# Mutational analysis of a minibinder against a Parcubacteria HMA domain

The binder covered two neighbouring features of an HMA domain-containing protein from the Parcubacteria group: a helix with a hydrophobic centre and charged flanks, and loops with exposed backbone groups. All structures and binding outcomes were computed predictions, unsupported by any measurement.

Target sequence: MNTINFKLDGLSCEACIKIATGCIEEIPGVKEIKIDLATGQAEVVSAAEINLDMIRRSLADTTYKITN

Starting minibinder, 86 residues: MSRLLRRVLRALADELPEPHRERAVRLVERAAERELSDEEIERLAREIGELHREAGAREPVDAVYEHGPKDPEARRAVRVIREQAA

Modelled complex:
Amino acid sequence: MNTINFKLDGLSCEACIKIATGCIEEIPGVKEIKIDLATGQAEVVSAAEINLDMIRRSLADTTYKITN
Amino acid sequence: MSRLLRRVLRALADELPEPHRERAVRLVERAAERELSDEEIERLAREIGELHREAGAREPVDAVYEHGPKDPEARRAVRVIREQAA
């Protein structure tokens, strides 16, 4: 299992969390996603090797952005 | 309708309290069974917006309008929801 941590900007409600989660879940191999609404901290656990560029692409049609 | 729009509509439906949530989820799920015209999407958005208005649940709609989809189809649908929920 691989774990990647990052921060998402632009999250303002639980609906935002669900939209972002759904986009990221489509990346092959994603097993678990945790996103904290208050801080924007996100953790993705996957069976496959994934990187931040893959996550950025999954969110490209949204206003949500990765900030590190 | 696009995959992003479907995801957005379901996320907004899930923010509603019962019994409005069940009604909104059924509308979204039924709509996802086929391709909808622009007019059908607009009508769906009005129905979902009405449920948000009845429940007094405008905040999630405003948040998604400001911080969510960039896709024109999805943005237009959320705008209609927001106007109806007002």

The binder's first helix lay along the target helix from Glu14 to Glu26. Its fourth helix met target Cys13 and Ile19, and the following loop ran beside target residues Ala60 to Lys65. Each trial mutated the best binder so far, termed the parent.

## Trial 1: E15K

Binder Glu15 touched target Glu14 and Ala15 and formed a salt bridge with target Lys18. For predicted binding, E15K was harmful. Lysine kept the packing but lost the bridge, and probably suffered from facing another positive charge.

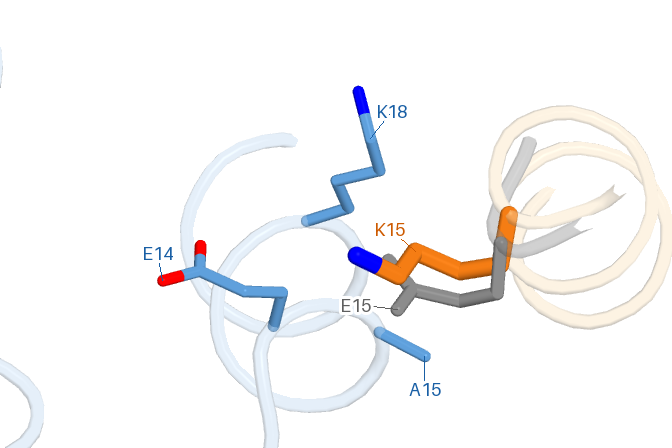
E15K beside target Glu14, Ala15 and Lys18, with the old side chain gray, the new one orange and target residues blue. Each close-up shows one of several predicted models, with close polar atoms joined by dashes; only those that persist from model to model count as bonds in the text.

## Trial 2: L4Y, P69K and K70Y

Binder Leu4 rested on target Asp61, and binder Pro69 grazed the same loop. Binder Lys70 lay along that loop, hydrogen-bonding to the backbone of target Ala60 and Asp61. Predicted affinity for the variant went down. No reliable complex emerged, leaving the cause unresolved.

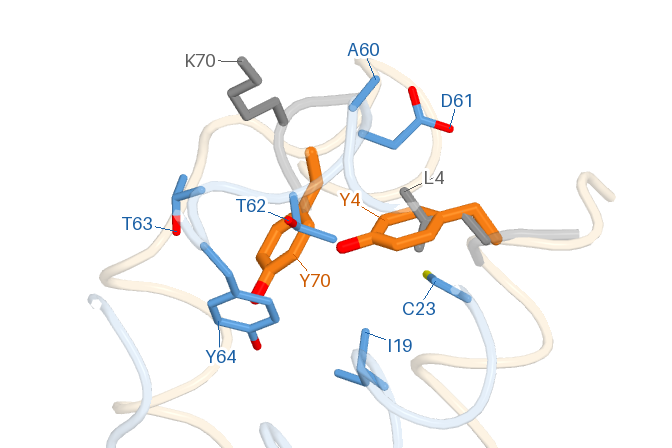
K70Y and L4Y near target Ile19, Cys23 and Ala60 to Tyr64.

## Trial 3: R7Q, A11I and K70Y

Binder Arg7 formed a salt bridge with target Glu26, binder Ala11 met target Ala15 and Ile19, and binder Lys70 held the target loop. Introduced into the parent, the mutations produced a large loss in predicted binding. The binder could not be placed confidently; crowding by the branched isoleucine was one possible cause.

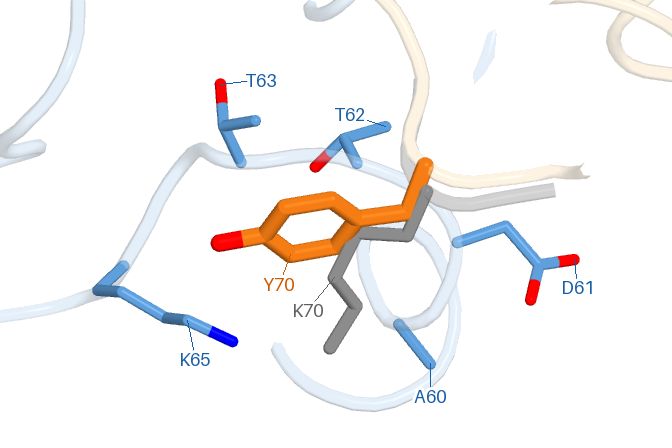
K70Y beside target Ala60 to Thr63 and Lys65.

## Trial 4: R3A, G68P and K70D

Binder Arg3 paired with target Glu26, while binder Gly68 and Lys70 made backbone hydrogen bonds to target Thr63 and Asp61, respectively. Versus the parent, the variant was probably the weaker binder, as modelled. The Asp61 bond survived, but the salt bridge and the bonds to target Ala60, Thr63 and Tyr64 disappeared. Proline, rigid and lacking an amide hydrogen, may have disrupted the loop pairing.

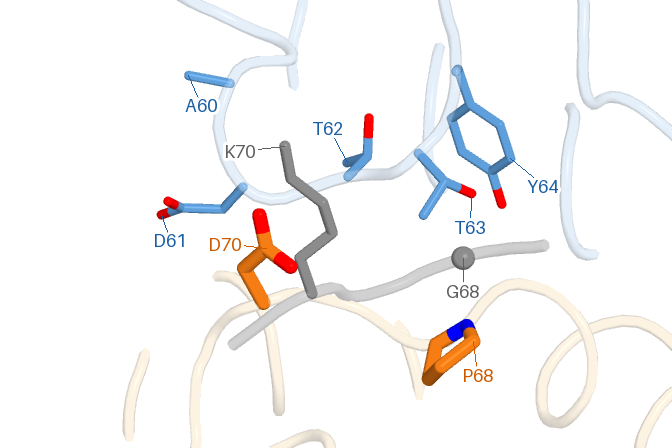
K70D and G68P against target Ala60 to Tyr64.

## Trial 5: R3N, V64M and G68Q

Binder Arg3, Val64 and Gly68 contacted target Glu26, Ile19 and Thr63, respectively. The binder carrying these mutations was predicted to underperform the parent greatly. Its pose was uncertain, although larger side chains at positions 64 and 68 may have hindered close approach.

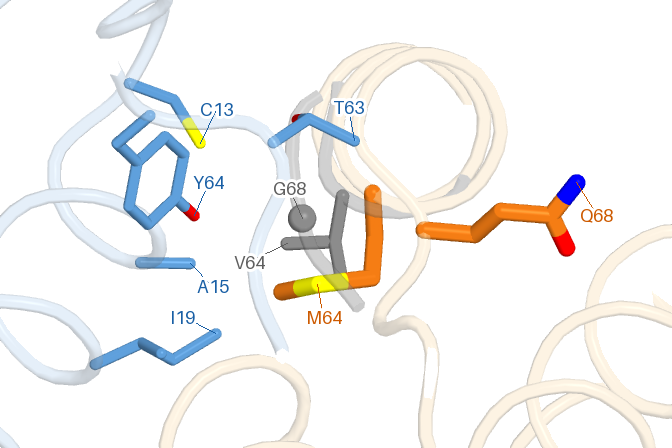
V64M and G68Q near target Cys13, Ile19 and Thr63.

## Trial 6: E15I and P72E

Binder Glu15 formed its salt bridge with target Lys18, whereas binder Pro72 had no persistent contact. The variant was predicted to bind better and became the parent. Isoleucine packed against target Glu14, Ala15 and Lys18, while the new glutamate stayed unengaged and binder Asp14 also lost its bridge to Lys18. Removing a negative charge beside target Glu14 may have helped, but neither mutation was tested alone.

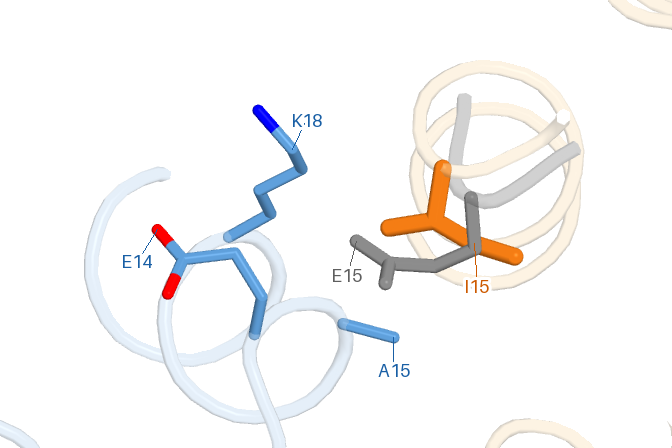
E15I beside target Glu14, Ala15 and Lys18.

## Trial 7: R7N and A11L

Binder Arg7 now engaged target Gly22, Cys23 and Glu26, and binder Ala11 nestled among target Ala15, Lys18 and Ile19. For predicted binding, the pair was very harmful. No dependable pose resulted; asparagine may have been too short, or leucine too bulky.

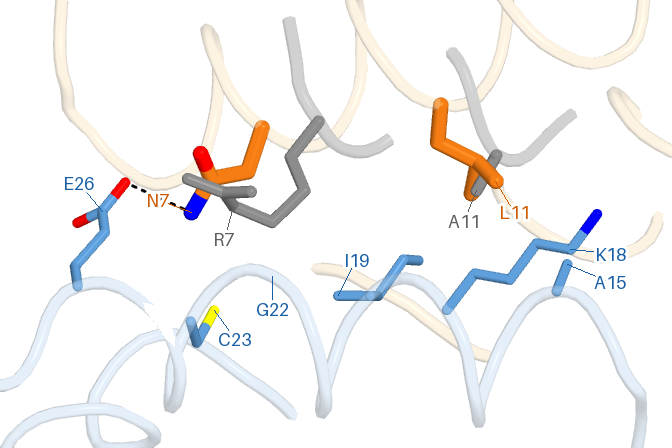
R7N and A11L along the target helix from Ala15 to Glu26.

## Trial 8: V8F, V64I and H67L

Binder Val8 and Val64 both touched target Ile19, and binder His67 made a hydrogen bond with target Tyr64. Predicted affinity fell sharply. The complex was poorly defined, but enlarging both valines could have overfilled the space around Ile19.

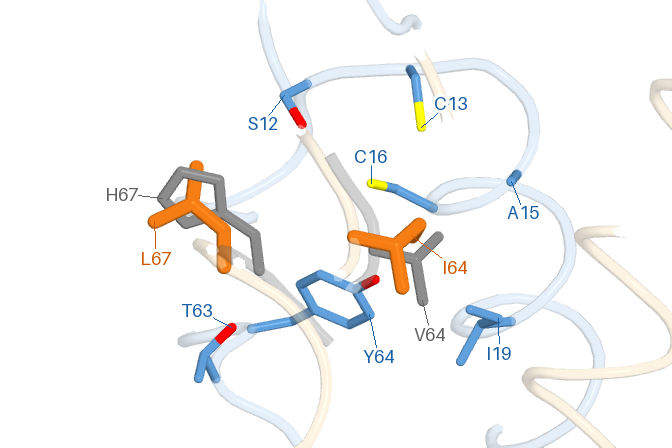
H67L and V64I near target Cys13, Ile19 and Tyr64.

## Trial 9: V8A and P60L

Binder Val8 lay against target Ile19, and binder Pro60 brushed target Cys13. Introduced into the parent, these mutations produced a loss in computed binding. Alanine scarcely reached Ile19 and leucine remained marginal. Reduced hydrophobic packing plausibly outweighed a new hydrogen bond from binder Arg3 to target Ser58.

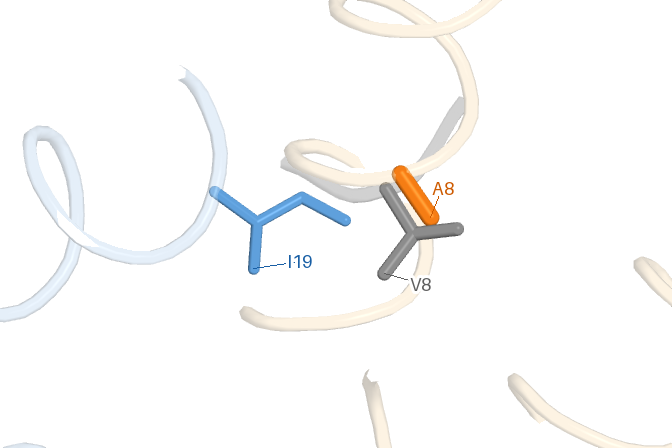
V8A opposite target Ile19.

## Trial 10: A11K and I15L

Binder Ala11 and Ile15 shared contacts with target Ala15 and Lys18. Versus the parent, the variant was expected to be much the weaker binder. It had no trustworthy pose, though a long, positive lysine would presumably fit poorly beside target Lys18.

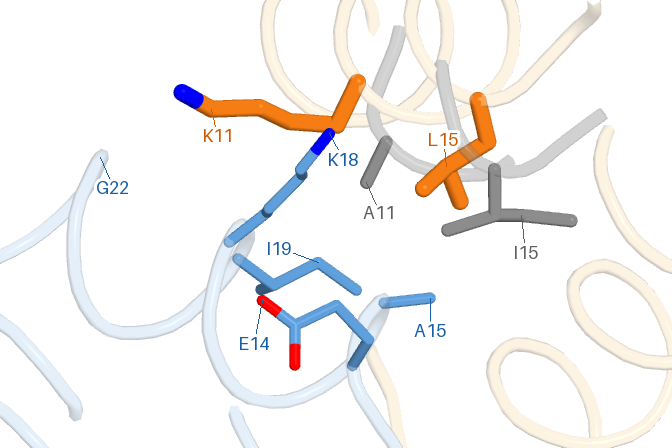
A11K and I15L near target Glu14, Ala15, Lys18 and Ile19.

## Trial 11: L4N, G68M and K70N

Binder Leu4, Gly68 and Lys70 all engaged the target loop around Asp61 to Thr63. With these mutations, the binder fell far short of the parent in predicted binding. Its placement was unresolved, so disruption of the loop pairing remained a conjecture.

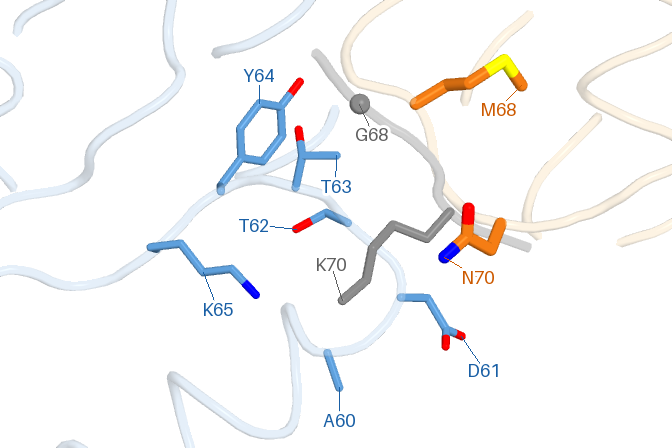
K70N and G68M beside target Ala60 to Lys65.

## Trial 12: R7H

Binder Arg7 hydrogen-bonded to the backbone of target Gly22, touched Cys23 and formed a salt bridge with Glu26. R7H was predicted to bind better and was carried forward. Histidine preserved the backbone bond and packing, and exchanged the bridge for a hydrogen bond. Its compact ring may have made these contacts at a lower cost in flexibility.

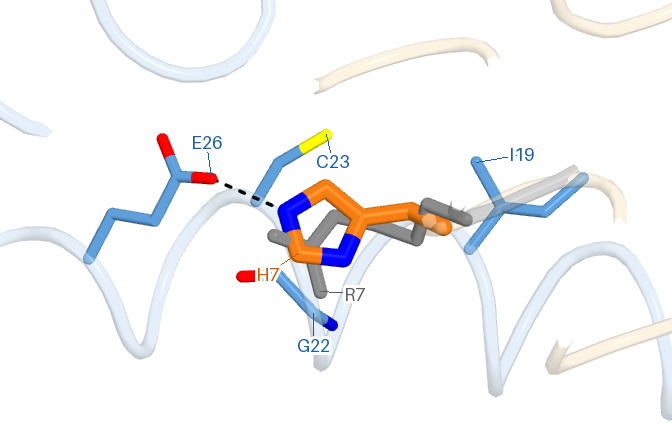
R7H among target Ile19, Gly22, Cys23 and Glu26.

## Trial 13: I15E, E66R and D71L

Binder Ile15 contacted target Glu14, Ala15 and Lys18; binder Glu66 had no steady partner, and binder Asp71 grazed target Asp61. For predicted binding, the combination was essentially inconsequential, and the parent was retained. Glutamate regained the Lys18 bridge and leucine packed and backbone-bonded with Asp61, but binder Lys70 lost its bond to target Ala60. Gains and losses may have cancelled.

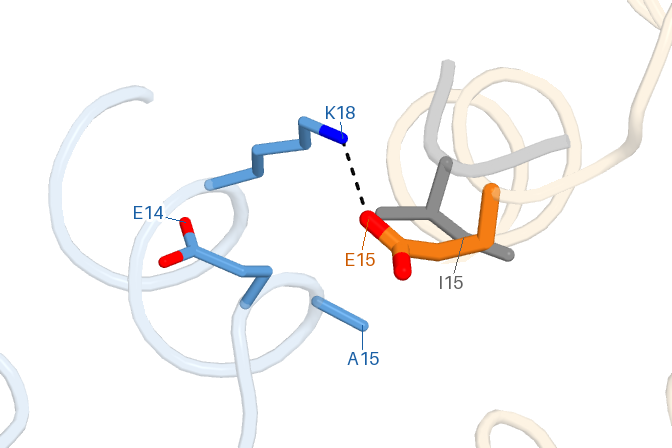
I15E beside target Glu14, Ala15 and Lys18.

## Trial 14: D14Q, E33R and D71L

Binder Asp14 rested against target Lys18, binder Glu33 made no lasting contact, and binder Asp71 skimmed target Asp61. Predicted affinity went up, and the variant became the parent. The contacts were essentially unchanged and did not explain the gain. Removing three negative charges may have contributed.

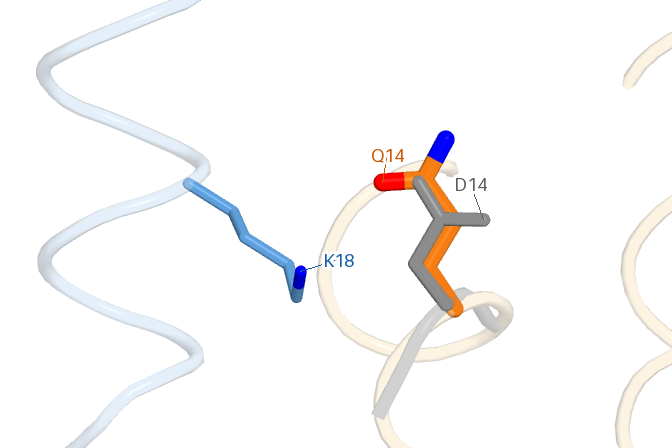
D14Q beside target Lys18.

## Trial 15: A11L

Binder Ala11 sat against target Ala15, Lys18 and Ile19. Introduced alone, A11L produced a large loss in predicted binding, and no reliable pose remained. Together with the isoleucine and lysine variants, this suggested that the helices met too closely here to admit a large side chain.

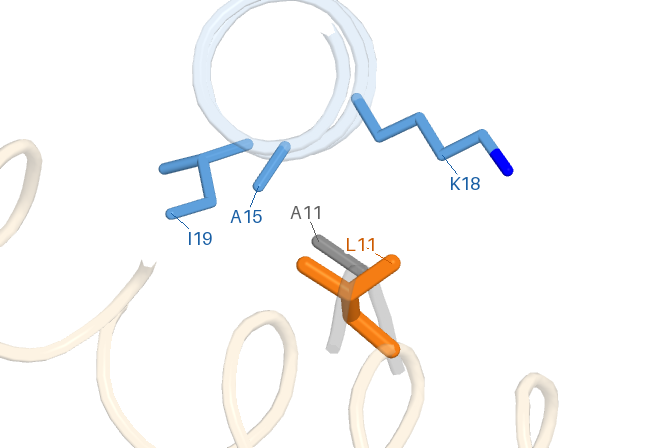
A11L facing target Ala15, Lys18 and Ile19.

## Trial 16: V8Y and K70Y

Binder Val8 touched target Ile19, and binder Lys70 spanned target Ala60 to Thr63. The variant was modelled as a far weaker binder than the parent. The tyrosines reached Ile19 and Thr63, respectively, but the binder loop lost hydrogen bonds at positions 67, 68 and 70, and binder Val64 left Ile19. The rings may have wedged the surfaces apart.

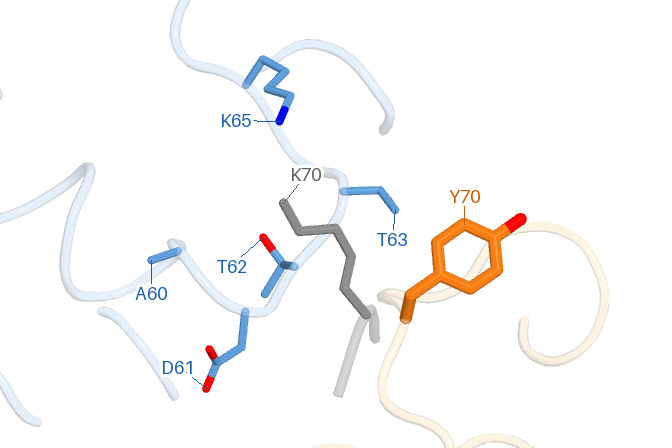
K70Y near target Ala60 to Thr63 and Lys65.

## Trial 17: Q14H

Binder Gln14 leaned on target Lys18. The binder carrying Q14H roughly matched the parent in predicted binding and was not adopted. Histidine kept the contact, suggesting some tolerance at this position.

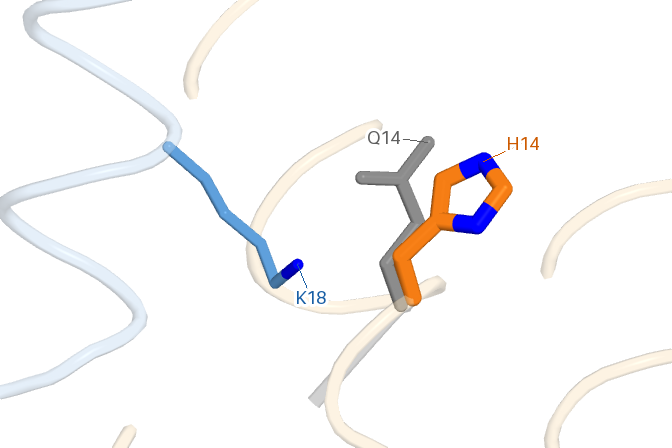
Q14H beside target Lys18.

## Trial 18: K70R

Binder Lys70 bonded to target Ala60 and Asp61, near the like charge of target Lys65. K70R was predicted to bind about equally well, and the parent stood. Arginine lost the Ala60 bond but retained the packing and the Asp61 backbone bond, which apparently sufficed.

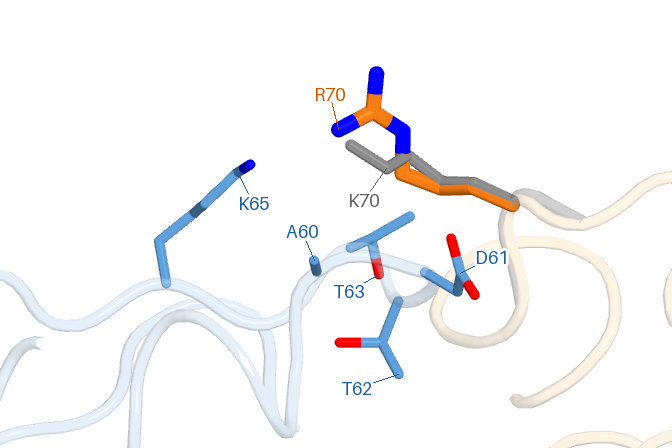
K70R along target Ala60 to Thr63 and Lys65.

## The final design: R7H, D14Q, E15I, E33R, D71L and P72E

The best design arose in trial 14 and included the mutations from trials 6 and 12. It was predicted to bind far better than the starting design, with a confidently modelled interface.

Final sequence: MSRLLRHVLRALAQILPEPHRERAVRLVERAARRELSDEEIERLAREIGELHREAGAREPVDAVYEHGPKLEEARRAVRVIREQAA

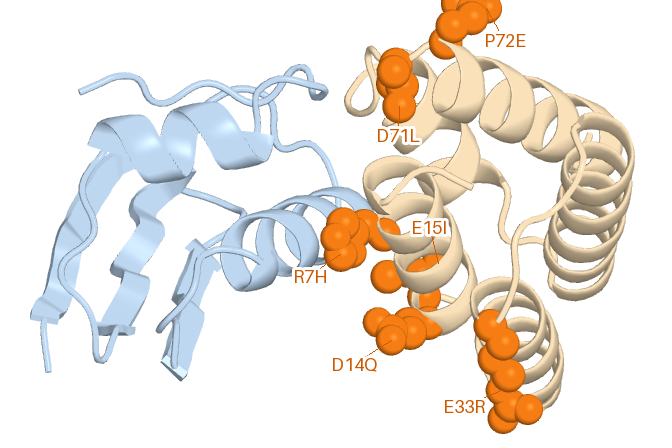
The final complex, with the target pale blue, the binder pale orange and side chains differing from the start as orange spheres.

## What the target wants from a binder

Against the target helix, the predictions favored close, modestly sized packing: alanine at binder position 11, and valines at 8 and 64 around target Ile19. Every variant that altered these residues fared worse, although only A11L was isolated. At binder position 7, histidine was preferred to arginine opposite target Gly22 and Glu26. Near target Lys18, glutamine or histidine suited binder position 14, and isoleucine or possibly glutamate suited 15.

Against the target loop, the predictions favored backbone hydrogen bonds through binder His67, Gly68 and a long, basic residue at 70, either lysine or arginine. They argued against bulk at position 11 and lysine at 15 and, on evidence from combined mutations only, against aromatic residues at 8 or 70 and any replacement of binder Gly68.